Design review of a minibinder against a BrnT family toxin

The target is a BrnT family toxin from a Chloroflexota bacterium.

Target sequence: MSRYDWDQEKARVNLAKHGVSFEDAETVPGSGLARWAPDPLGHNDSARFVITGYSARGVLLVVVTSEHGPRPRIISARRATKREQHAYEARP

Starting binder: MSEKEVKEAEEALEELKKFLYENLPKAFAERMIEKIAKIRNPKEKLAQIAFSRRAVLEYKARRQ

The two are predicted to dock like this:
Amino acid sequence: MSRYDWDQEKARVNLAKHGVSFEDAETVPGSGLARWAPDPLGHNDSARFVITGYSARGVLLVVVTSEHGPRPRIISARRATKREQHAYEARP
Amino acid sequence: MSEKEVKEAEEALEELKKFLYENLPKAFAERMIEKIAKIRNPKEKLAQIAFSRRAVLEYKARRQ
């Protein structure tokens, strides 16, 4: 069972817009190398994070999640830019 | 895995927990701690601890 929930319409729009499925995006947060940054746009009770990491398909993704409540949700996902990939690979 | 490196990583994690609770809402802090605690490799854990500290400082700066 998937650890993340999402709105199916948002997943469809995200795939059309960014070429990234939420099925692939949900493989990112569980990676031990994924980097989690709290999203300043998140509210205290939403615990929104920006998570950067390689997906199970080997694509470096930037995934926004809402981590509130018993089941976290994927809000959006996209491929990292080249600048973001440089930053990800350069940092320990 | 070196016993020294494992101990260093666990001590760093305990220090980070205090920092997280002091600087983030509880929901953010608990989720970050949960993620980092699952990292088994001490070098990877230390790297994520360092990244997390910087990410929290950036978060605070951007919310002000």

Nothing here is measured experimentally; all structures and binding effects are computational predictions.

In a word, the prediction for R54M is worse, and by a wide margin. Binder Arg54, on helix 3, sits near the target's Arg91. Methionine would remove that pairing of positive charges, yet the mutant cannot be placed reliably on the target. The contacts do not explain the loss.

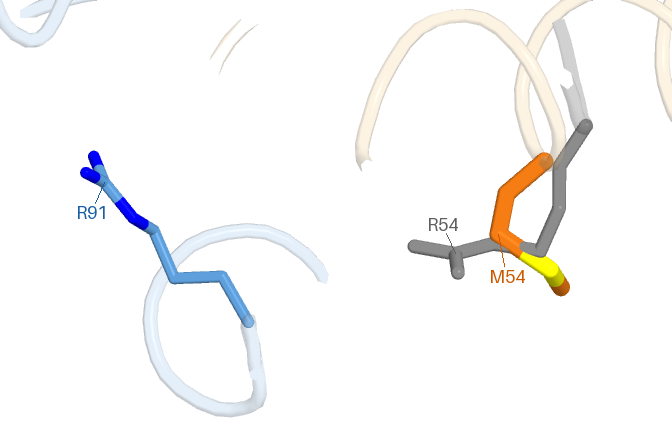
R54M beside target Arg91, with the old side chain gray, the new one orange and the target residue blue. In every panel, a dashed line is a polar contact in that particular model; the text goes by what most predictions agree on, which may be fewer bonds.

The binder with F51I, R62I and R63K is predicted to be a far weaker hit than the incumbent, still the starting design. On helix 3, Phe51 rests against target Arg35, Arg62 and Arg63 meet target Pro40, and Arg63 hydrogen-bonds to the backbone of target Pro40 and Gly42. The mutant has no dependable binding position, and no one substitution can be blamed.

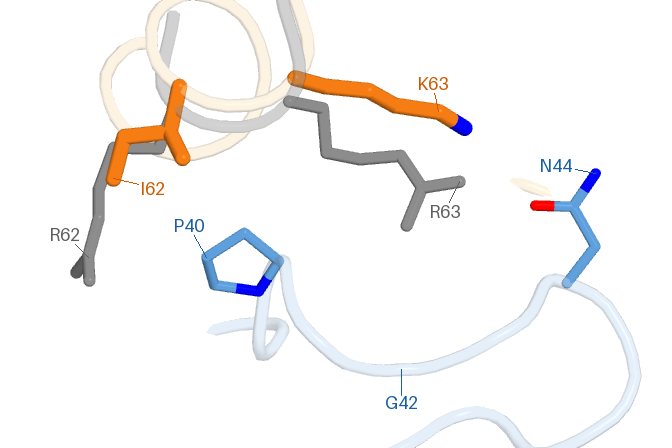
R63K and R62I, laid onto the earlier design's pose, with target Pro40, Gly42 and Asn44.

The binder is altered by F51L alone. Its predicted grip is thereby greatly loosened. Phe51 lies against target Arg35, and with leucine the docking becomes uncertain. A flat aromatic face may suit that arginine better than a branched side chain does.

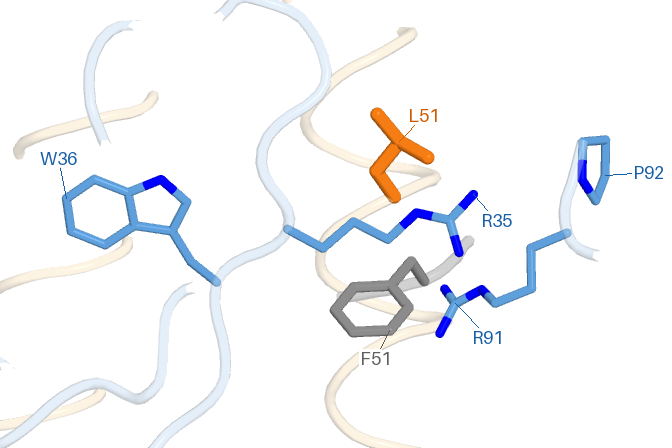
F51L with target Arg35, Trp36, Arg91 and Pro92.

Here's my read on R62K: probably a loss in predicted affinity. Binder Arg62 leans on target Pro40, whereas the lysine mutant has no trustworthy placement. Since the charge is conserved, arginine's reach or broad tip is probably what matters.

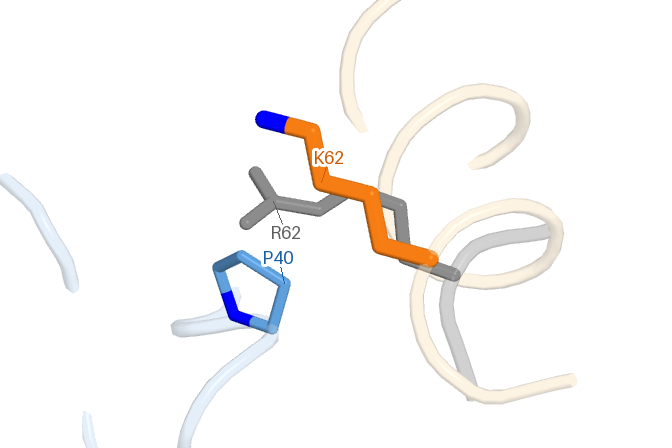
R62K beside target Pro40.

According to the structural model, K35H greatly increases binding. Lys35, on helix 2, hydrogen-bonds to the backbone of target Gly32 and touches target Trp36. Histidine packs against target Ala34 and Trp36, hydrogen-bonding to the alanine's backbone and to the tryptophan. Its compact ring plausibly combines packing and polar bonding better than a flexible lysine. Binder Phe28 also gains contact with target Gly42. This mutant becomes the incumbent.

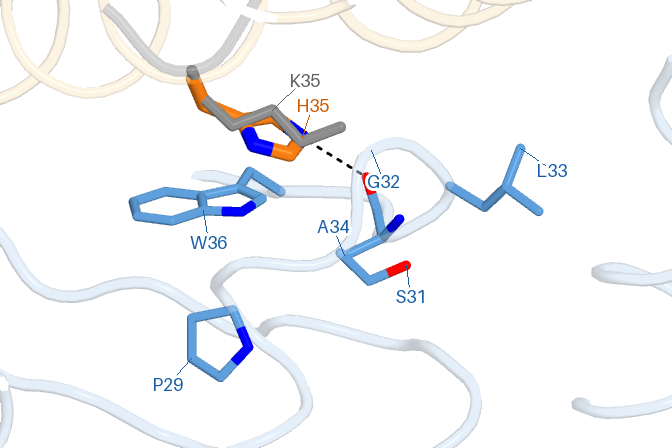
K35H with target Gly32, Ala34 and Trp36.

If I had to sum up the computed effect of F28T in a word, it would be neutral. Phe28, on helix 2, touches target Pro38, Gly42, Ala47 and Phe49, while threonine reaches only Phe49. Binder Phe51 picks up target Trp36, which may offset the lost packing. The incumbent keeps Phe28.

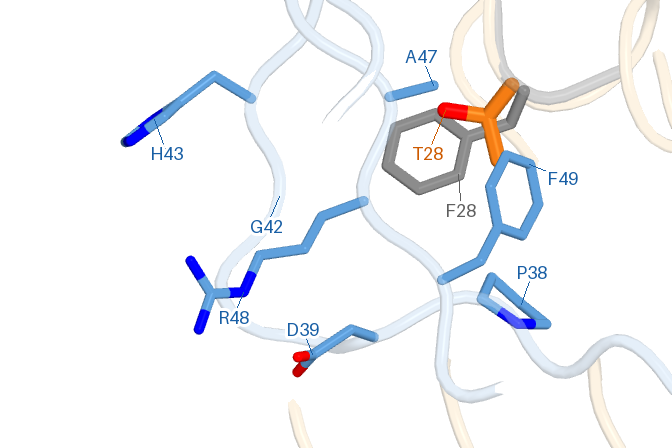
F28T with target Pro38, Gly42, Ala47 and Phe49.

With R31W, the binder is modelled as a far weaker hit than the incumbent. Arg31, on helix 2, forms a salt bridge with target Glu67, hydrogen-bonds to target Tyr4 and lies along target Trp36 and Phe49. The tryptophan mutant finds no convincing fit. Losing the salt bridge and adding bulk probably outweigh any relief from the like charge of nearby target Arg3.

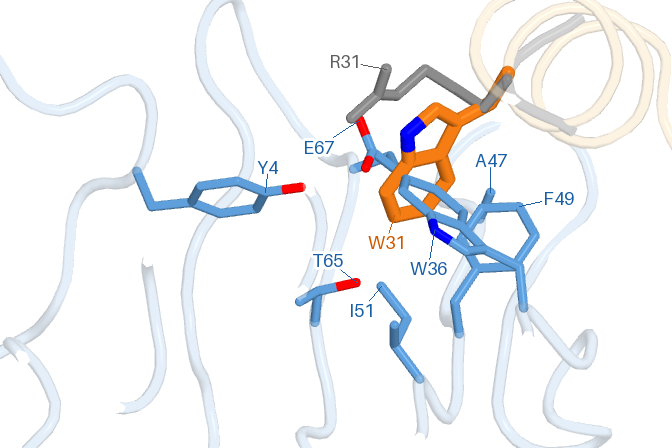
R31W, laid onto the earlier design's pose, with target Tyr4, Trp36, Phe49 and Glu67.

The binder is altered by F28H, K38D and Y59M together, and its computed grip loosens sharply. Phe28 packs around target Pro38 and Phe49, Lys38 on helix 2 sits near target Arg3, and Tyr59 on helix 3 covers target Pro38, Asp39 and Pro40. Aspartate might be expected to suit Arg3, but the mutant's position is unresolved. Lost aromatic packing is a possible cause, though the substitutions cannot be separated.

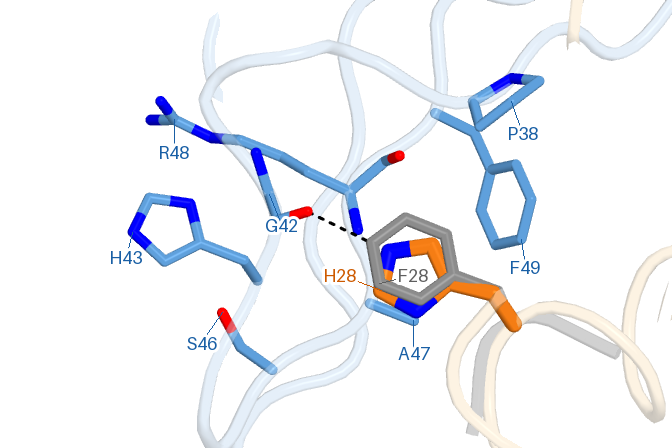
F28H with target Pro38, Gly42, Ala47 and Phe49.

My read on H35Q is a probable loss in modelled affinity. Glutamine still touches target Trp36 but gives up histidine's hydrogen bonds to it and to the target's Ala34 backbone. Binder Glu34 loses its salt bridge with target Arg3, and binder Ile39 leaves target Gly32. New packing along helix 3 apparently does not compensate, which suggests that histidine's geometry matters beyond its polarity.

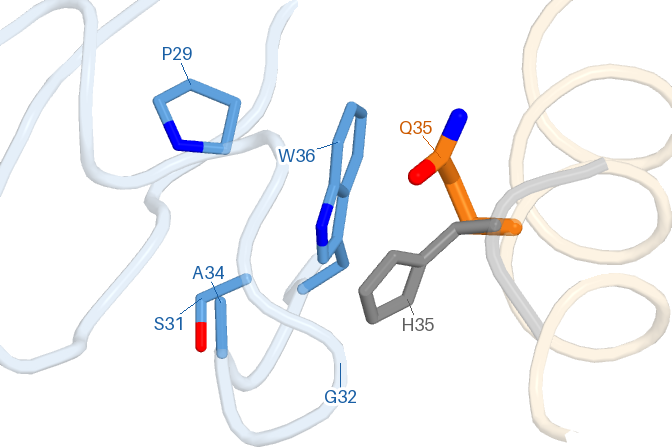
H35Q with target Gly32, Ala34 and Trp36.

According to the model, combining L24W, P25L and F51W greatly decreases binding. The binder's loop residues Leu24 and Pro25 touch target Pro38 and Asn44 respectively, and Phe51 meets target Arg35. The mutant docks only uncertainly. Every substitution adds bulk, so crowding is plausible, but this mutant cannot show where.

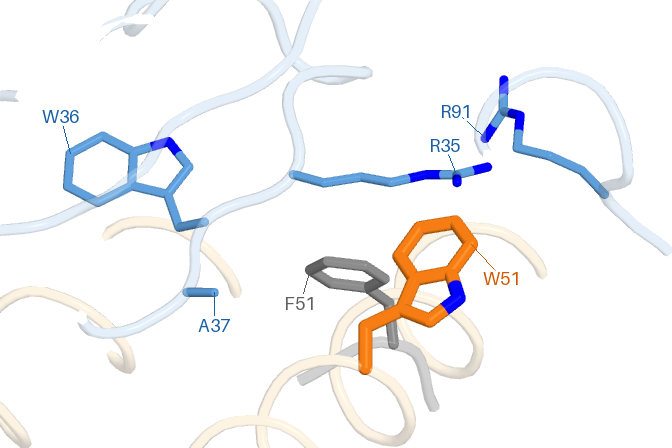
F51W with target Arg35, Trp36, Ala37 and Arg91.

The one-word prediction for F28Y is better. The ring keeps its packing against target Pro38, Ala47 and Phe49, though not Gly42, and tyrosine adds hydrogen bonds to the backbone of target Asp39 and Arg48. The hydroxyl seems to satisfy polar groups at the edge of a hydrophobic patch. Tyr28 joins His35 in the incumbent.

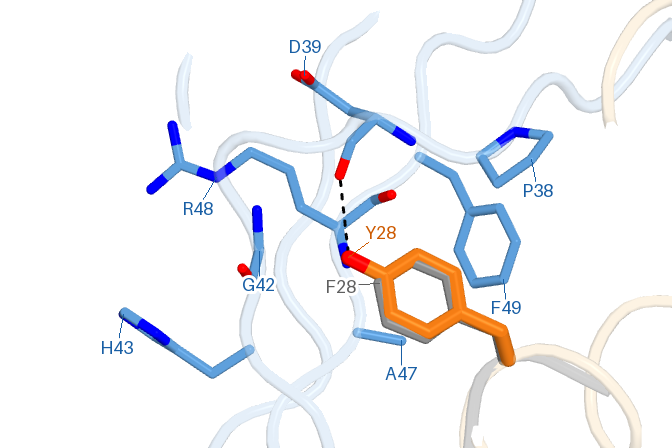
F28Y with target Pro38, Asp39, Ala47, Arg48 and Phe49.

The binder with L24W alone is expected to be a much weaker hit than the incumbent. Leu24 nestles against target Pro38, and tryptophan leaves the complex without a credible arrangement. The large indole probably lacks room there.

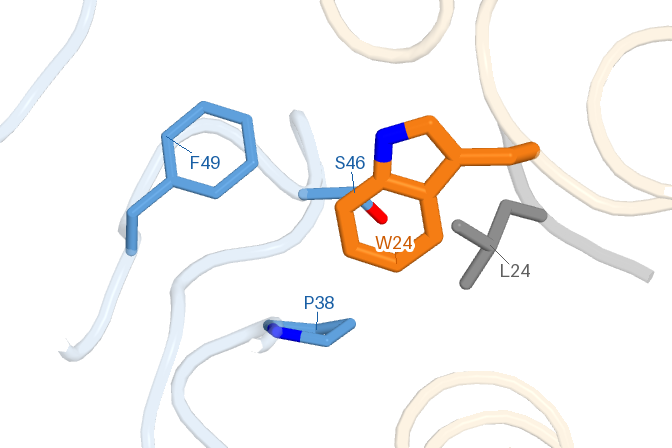
L24W with target Pro38, Ser46 and Phe49.

The binder is altered by P25S, A50W and R54F. Its predicted grip is loosened. Ser25 keeps proline's contact with target Asn44 and adds a hydrogen bond to its backbone. On helix 3, Trp50 reaches target Pro92 where alanine had no stable partner, while Phe54 loses arginine's glancing contact with that proline. Elsewhere, binder Leu24 leaves target Pro38, and binder Gln48 loses its hydrogen bond to the target's Ala34 backbone. These losses may outweigh the additions, but they cannot be traced to one substitution.

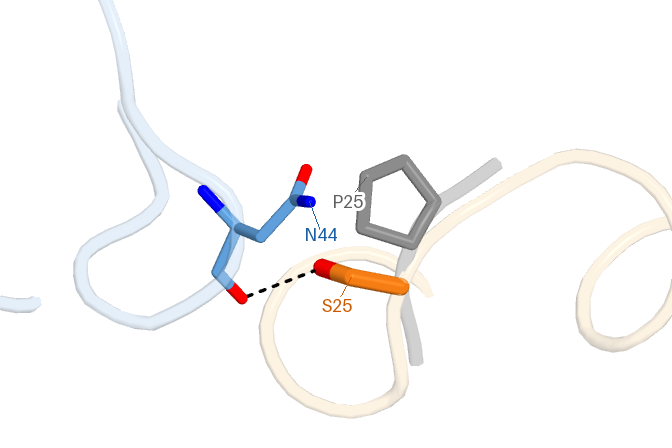
P25S beside target Asn44.

Here's my read on A47F: probably no real difference in predicted affinity. Ala47, on helix 3, touches target Pro92, and phenylalanine extends that contact to target Arg35 and Arg91. Packing around the target's possibly mobile chain end may be worth little. The substitution is not kept.

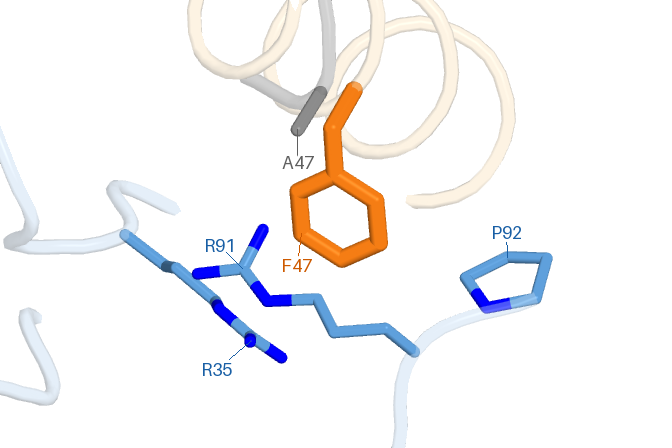
A47F with target Arg35, Arg91 and Pro92.

According to the structural model, F51L, now made alongside Tyr28 and His35, decreases binding. Phe51 touches target Arg35 and Ala37, whereas leucine keeps Arg35 and trades Ala37 for target Arg91. Binder Tyr28 gains contact with target Gly42. The loss is milder than before, but both backgrounds point to a preference for phenylalanine.

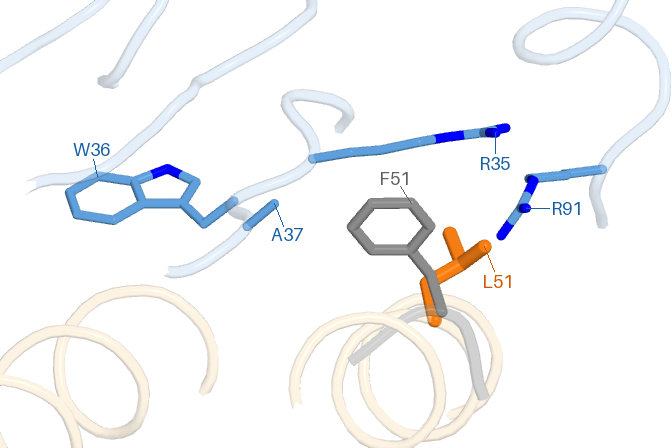
F51L with target Arg35, Trp36, Ala37 and Arg91.

Summed up in a word, V56I is predicted to be worse. Valine and isoleucine at this helix 3 position both merely graze target Pro38, so the contacts offer no explanation.

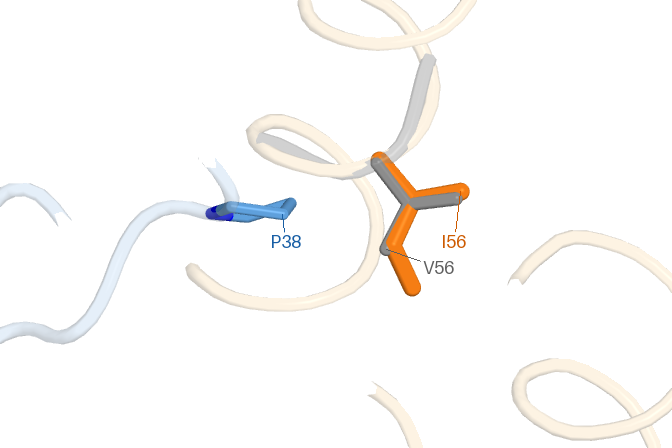
V56I beside target Pro38.

The binder with M1P, K38S and E44I is predicted to be a stronger hit than the incumbent. Binder positions 1, at the chain's start, and 38, on helix 2, have no lasting target contact before or after. On helix 3, both Glu44 and Ile44 lie against target Leu33. A hydrophobic partner should suit that leucine better than a carboxylate, but no mutant isolates the effect. All three substitutions are kept.

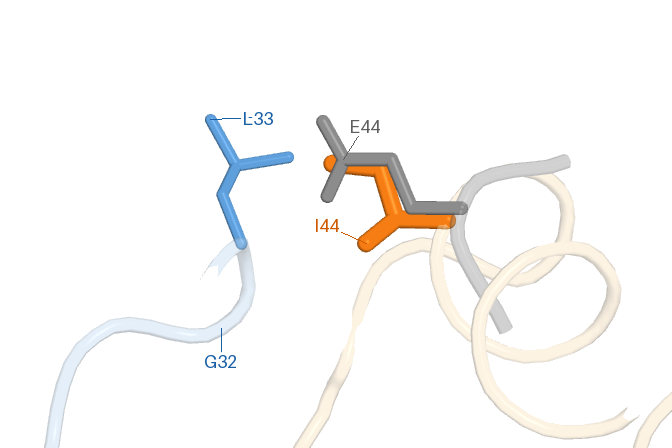
E44I with target Gly32 and Leu33.

The best design overall carries M1P, F28Y, K35H, K38S and E44I. It is predicted to bind far better than the start, and its interface is modelled with confidence.

Final binder: PSEKEVKEAEEALEELKKFLYENLPKAYAERMIEHIASIRNPKIKLAQIAFSRRAVLEYKARRQ

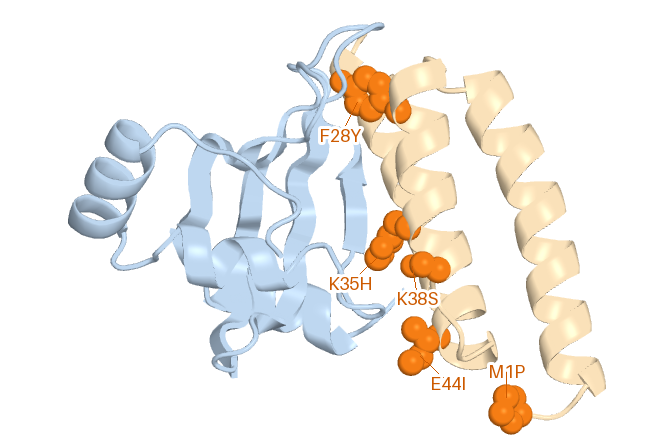
The final complex, with the target pale blue, the binder pale orange and side chains that differ from the start as orange spheres.

The predictions favor a binder that follows the target from Gly32 to Pro40 and covers its Phe49, combining packing with hydrogen bonds to the backbone. The clearest preferences are on helix 2: histidine at 35, bonding to target Ala34 and Trp36, and tyrosine at 28, whose backbone partners in the final complex are target Asp39 and Gly42. Between them, arginine at 31 pairs with target Glu67.

On helix 3, the predictions favor phenylalanine at 51 against target Arg35 and Ala37, and arginine at 62 against target Pro40. Binder Gln48, bonding to the backbone of target Gly32 through Ala34, and Tyr59, covering target Pro38 through Pro40, also carry the interface, though neither is tested alone. Isoleucine at 44 is a plausible partner for target Leu33, and binder Arg54 and Val56 are preferred for reasons the contacts do not reveal.

The predictions argue against tryptophan at binder positions 24 and 31, and against assuming that conservative substitutions such as F51L, V56I or R62K are harmless. They also give no reason to add aromatic bulk aimed at the target's terminal Arg91 and Pro92.